User: I have a 72-residue minibinder designed against a DUF433 domain-containing protein.

Target: MMAKIVVNPEILDGKPIIEGTRLSVEHVLGLLASGMSKAEIIADYPELNEENIQAVQAYAAGRTYPSWALRNGVIIDLPTTRDRA

Starting design: MSRMEFFSLMADRAAEKIGGMSKDEAKEQLPVLQAFSHFVSKIDDPEHAELKRQTLEQLKNIIEYLKRKIAQ

How does the binder sit?

Expert: Every structure and binding outcome here is computed, with no experimental measurement behind it. Two binder helices face the target, mainly along its helix spanning V25 to S34.

On binder helix 1, R3 forms a salt bridge with target E26, while F6, F7, M10 and R13 lie along target E26, H27, G30, L31 and S34. On helix 2, Q29 hydrogen-bonds to the target backbone, and V32, L33, A35, F36 and F39 together cover target E26, L29, G30, L32, A33, Y59 and A60.

User: What does Q to V at binder position 29 do?

Expert: Q29 makes its hydrogen bonds to the backbone of target L32 and A33. Predicted binding is much weaker with valine, which only grazes target L32. Its short, nonpolar side chain cannot form those bonds, probably explaining the loss.

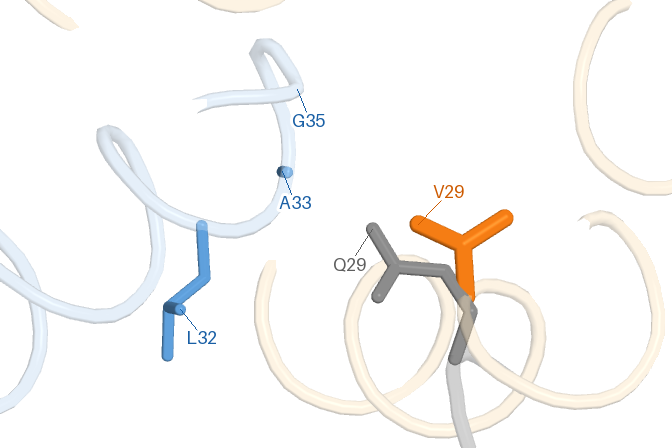
Q to V at position 29 beside target L32, A33 and G35, with the old side chain gray, the new one orange and target residues blue. In every panel, a dashed line is a polar contact in that particular model; a bond that most other predictions lack is treated as absent in the text.

User: And R to N at position 3?

Expert: R3 pairs with target E26 and lies near the positively charged target K15. This substitution is expected to hurt badly, and the variant has no reliable modelled placement. Asparagine is presumably too short, and lacks the charge, to replace the salt bridge.

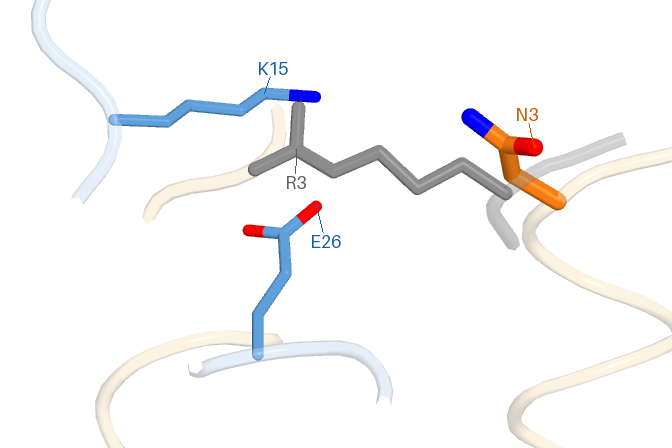
R to N at position 3, overlaid on the earlier pose, with target K15 and E26.

User: What about M to A at position 10?

Expert: M10 rests against target G30, L31 and S34. Alanine is predicted to be tolerated, with little change. It keeps only the contact with target G30, suggesting that methionine's extra reach adds little. The starting sequence remains the best design so far.

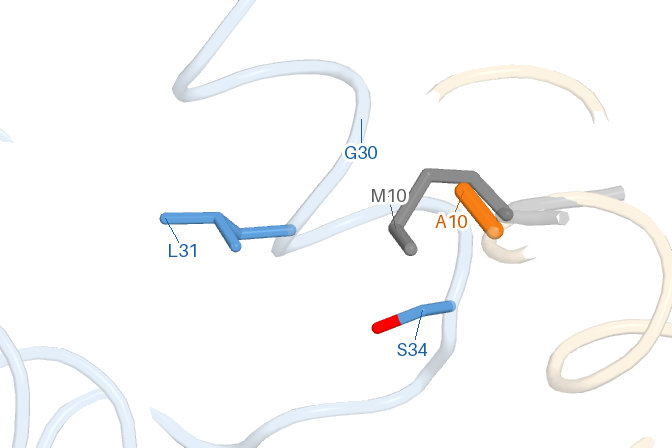
M to A at position 10, with target G30, L31 and S34.

User: How does K to E at position 17 fare?

Expert: K17 just brushes target S34 and G35. Glutamate is expected to reduce affinity sharply, and no dependable complex emerges. Reversing the charge may matter, but such light contacts do not explain the loss.

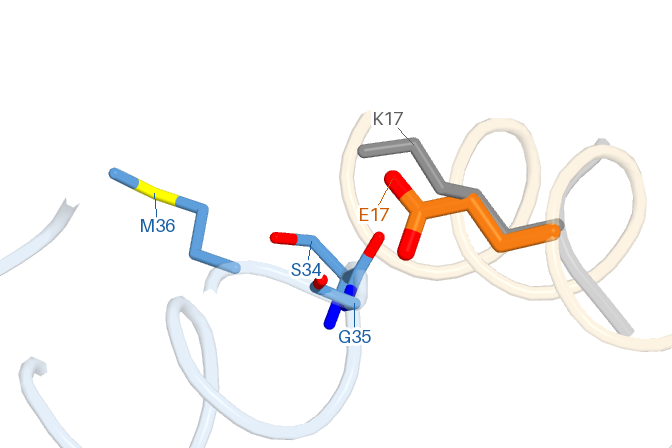
K to E at position 17, overlaid on the earlier pose, with target S34, G35 and M36.

User: What happens with F to N at position 7?

Expert: F7 lies against target E26. The variant is predicted to bind far more weakly, and its placement is uncertain. The ring may cover the nonpolar stretch of that glutamate in a way a small polar amide cannot.

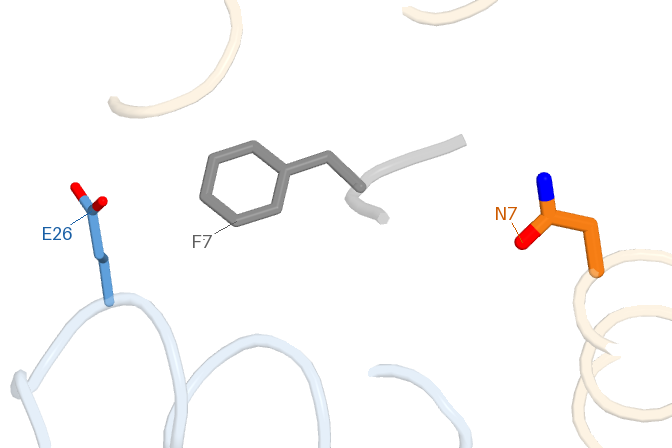
F to N at position 7, overlaid on the earlier pose, with target E26.

User: And L to I at position 33?

Expert: Binder L33 touches target A33. Predicted binding is essentially unchanged, so leucine stays. Isoleucine meets the same alanine, which apparently accepts either hydrophobic shape.

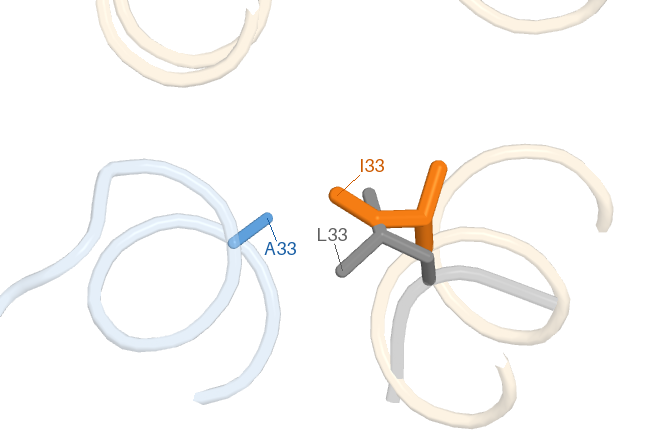
L to I at position 33, with target A33.

User: What about K to F at position 17?

Expert: The lysine skims target S34 and G35. Phenylalanine is predicted to be very damaging, leaving no trustworthy pose. Since a neutral ring fares poorly as well as glutamate, losing lysine itself may be the problem.

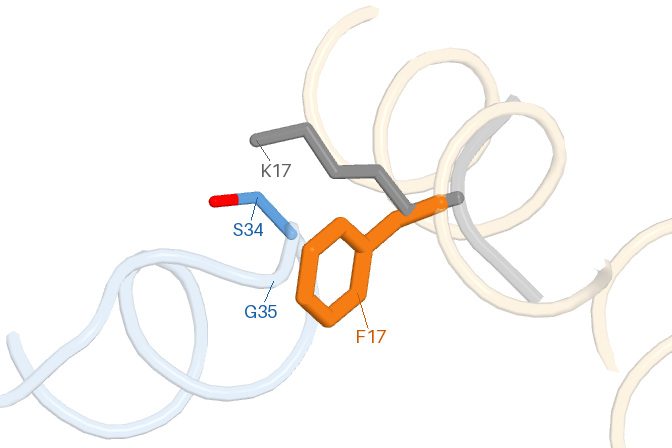
K to F at position 17, overlaid on the earlier pose, with target S34 and G35.

User: What does A to F at position 14 do?

Expert: A14 makes faint contact with target A33 and S34. The substitution is expected to hurt greatly, and the binder cannot be placed with confidence. A bulky ring may simply not fit where the target helix passes so close.

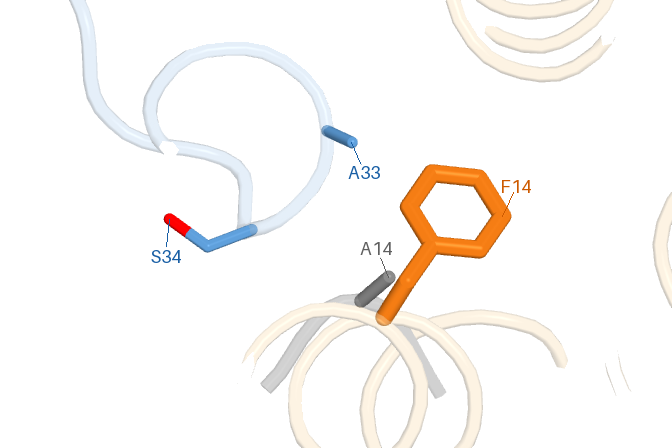
A to F at position 14, overlaid on the earlier pose, with target A33 and S34.

User: How about P to L at position 31?

Expert: P31 grazes target A60 and A61. Leucine is expected to make little difference and is not kept. The pose shifts, and the leucine finds no lasting target contact, so this side chain seems to contribute little directly.

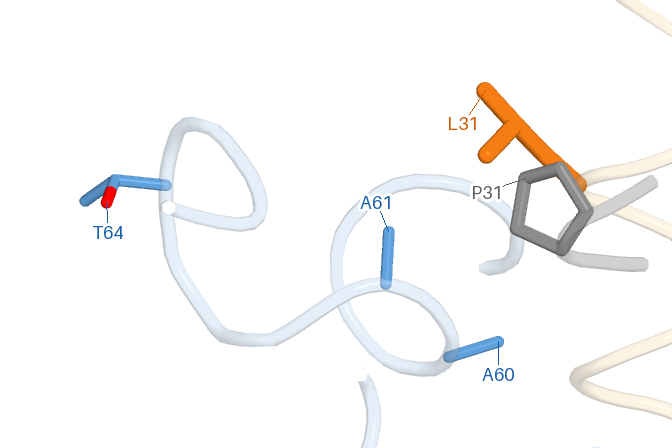
P to L at position 31, with target A60, A61 and T64.

User: And M to W at position 4?

Expert: M4 has no consistent contact with the target. This variant is predicted to bind more tightly and becomes the best design so far, so W4 is carried forward.

The tryptophan has no consistent target contact either. Elsewhere, binder F6 gains contact with target G30 and binder F39 with target A60, while binder A35 loses target L29. The large ring may act indirectly, adjusting how the helices sit.

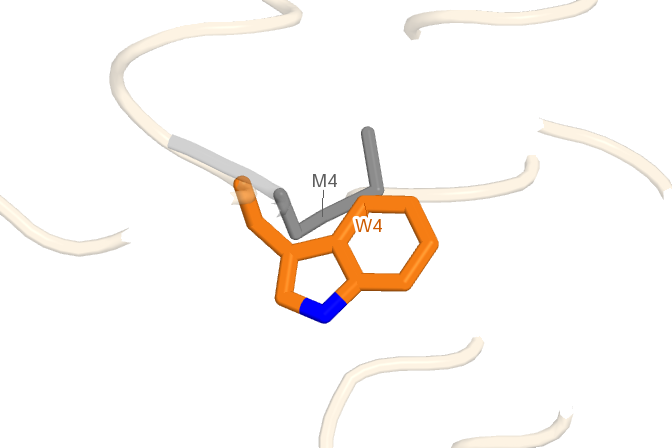
M to W at position 4, with the old binder overlaid on the new pose.

User: On that design, what does R to K at position 3 do?

Expert: R3 still bridges to target E26, close to target K15. Predicted binding is far weaker with lysine. It stays near the like charge of target K15 but loses the salt bridge, and binder F39 loses target A60. Positive charge alone seems insufficient: arginine's longer reach and broad guanidinium group probably matter.

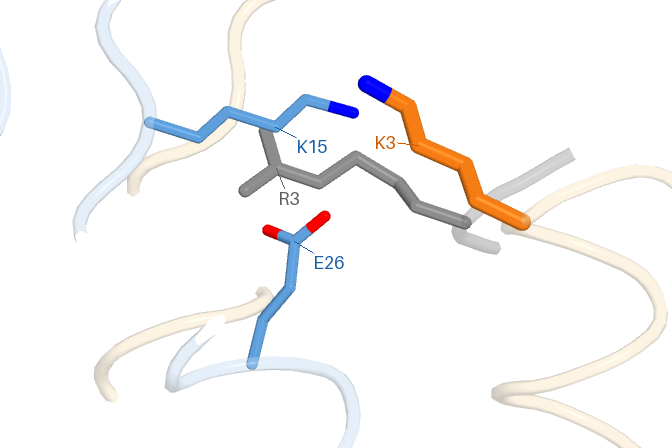
R to K at position 3, with target K15 and E26.

User: What about T to I at position 55?

Expert: T55, on binder helix 3, makes no sustained target contact. Isoleucine is expected to enhance affinity and joins W4 in the best design so far. It also stays off the interface, so contacts do not explain the gain. A more hydrophobic side chain might firm up the binder's own fold.

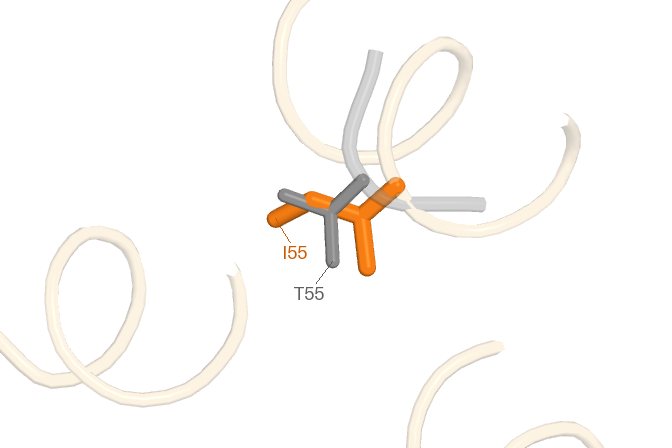
T to I at position 55, with no target residue near enough to draw.

User: How does V to T at position 32 fare?

Expert: Binder V32 sits against target L32 and A33. The substitution is predicted to be about neutral, and valine stays. Threonine keeps both contacts, probably because it has nearly the same branched shape.

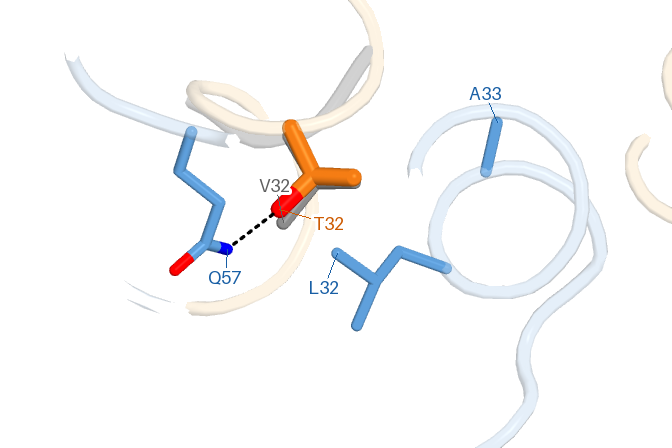
V to T at position 32, with target L32, A33 and Q57.

User: And K to I at position 17?

Expert: K17 now lightly touches target S34, G35 and M36. With isoleucine, predicted binding is much weaker and no convincing pose appears. Acidic, aromatic and aliphatic replacements all remove a flexible, positively charged side chain, which may support the fold or the overall electrostatics. The contacts leave this unresolved.

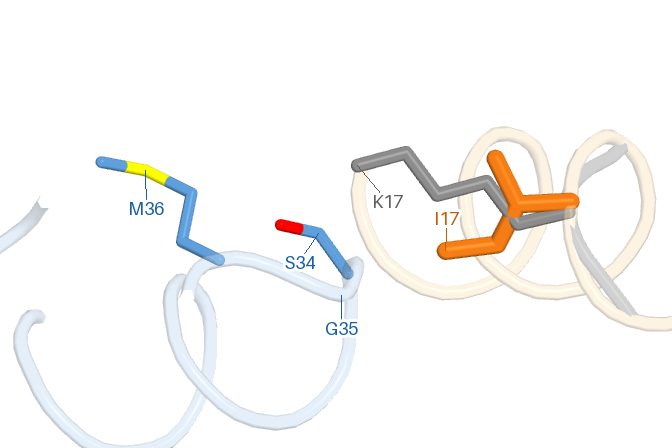
K to I at position 17, overlaid on the earlier pose, with target S34, G35 and M36.

User: What happens with F to L at position 36?

Expert: F36 covers target L29, G30 and A33. Leucine is predicted to be tolerated without a clear gain, so it is not adopted. It reaches only target L29, suggesting that a smaller hydrophobic contact is enough here.

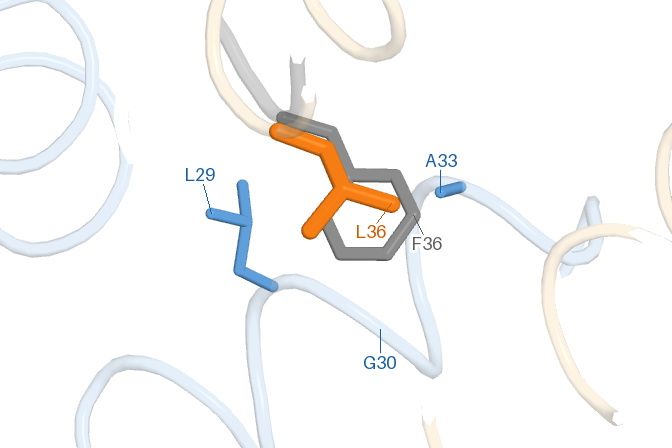
F to L at position 36, with target L29, G30 and A33.

User: How about R to M at position 3?

Expert: R3, still near target K15, both leans on target E26 and forms the salt bridge with it. Methionine is expected to reduce affinity greatly, with no reliable placement. It offers length without charge, so like asparagine and lysine it probably cannot reproduce arginine's pairing.

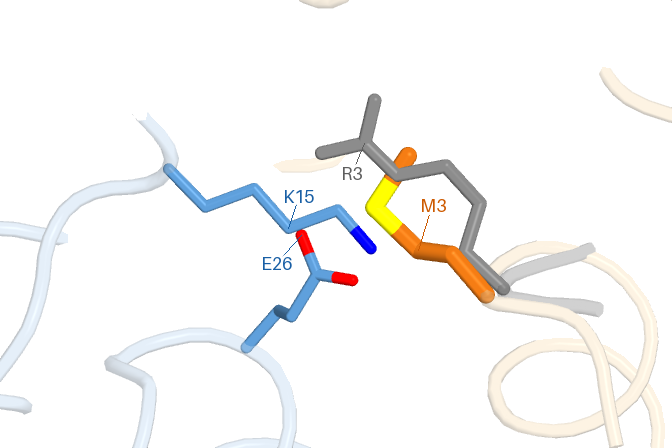
R to M at position 3, overlaid on the earlier pose, with target K15 and E26.

User: What does L to A at position 59 do?

Expert: Binder L59, on helix 3, has no persistent target contact. The substitution is predicted to be advantageous and is kept. Alanine likewise stays off the interface, and binder F36 loses its contact with target G30. That does not account for the gain, though a smaller side chain might let the binder's helices settle differently.

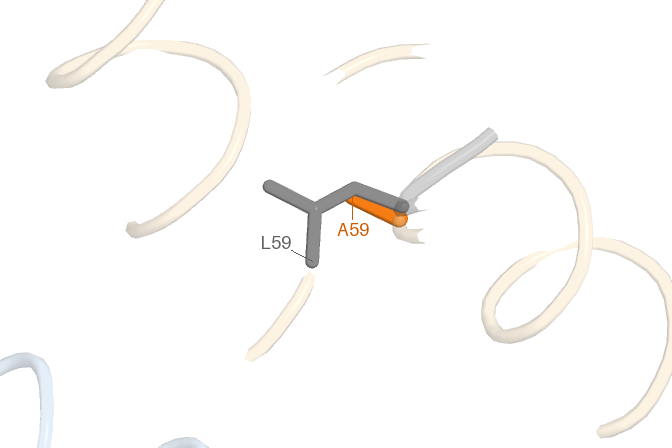
L to A at position 59, with no target residue near enough to draw.

User: Where does that leave the design?

Expert: The overall best combines M to W at position 4, T to I at position 55 and L to A at position 59. It is predicted to bind much more tightly than the start, with a confidently modelled interface.

Final design: MSRWEFFSLMADRAAEKIGGMSKDEAKEQLPVLQAFSHFVSKIDDPEHAELKRQILEQAKNIIEYLKRKIAQ

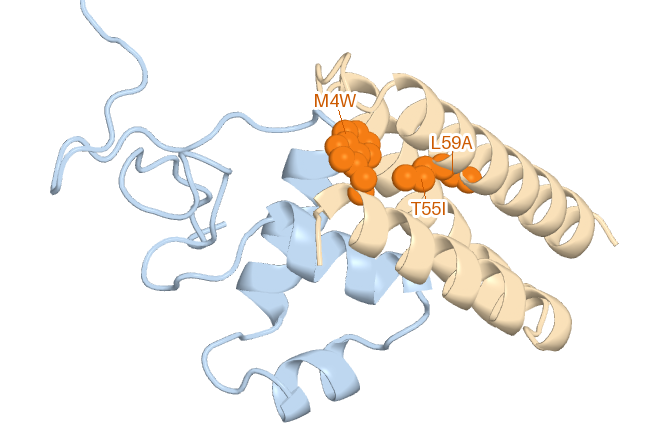
The whole final complex, with the target pale blue, the binder pale orange and side chains that differ from the start as orange spheres.

User: What does this target want from a binder?

Expert: The predictions favor a hydrophobic face with a polar anchor at either end. One anchor is arginine at binder position 3, pairing with target E26, which the ring of binder F7 also covers. The other is glutamine at position 29, hydrogen-bonding to the backbone of target L32 and A33.

Between them, the predictions allow more freedom: methionine or alanine at binder position 10, valine or threonine at 32, leucine or isoleucine at 33, and phenylalanine or leucine at 36, each tested singly. Binder F39 spans target V25, E26, L29, Y59 and A60 in the final model. Binder F6, R13, A35 and H38 also make contact, but no variant tests them or F39.

The predictions disfavor replacing R3, even with lysine, or putting asparagine at position 7 or valine at 29. They also favor keeping position 14 small and lysine at 17, although both make only marginal contact. The predicted gains come from W4, I55 and A59, none of which holds a steady target contact, so they favor preserving the anchors while tuning the binder around them.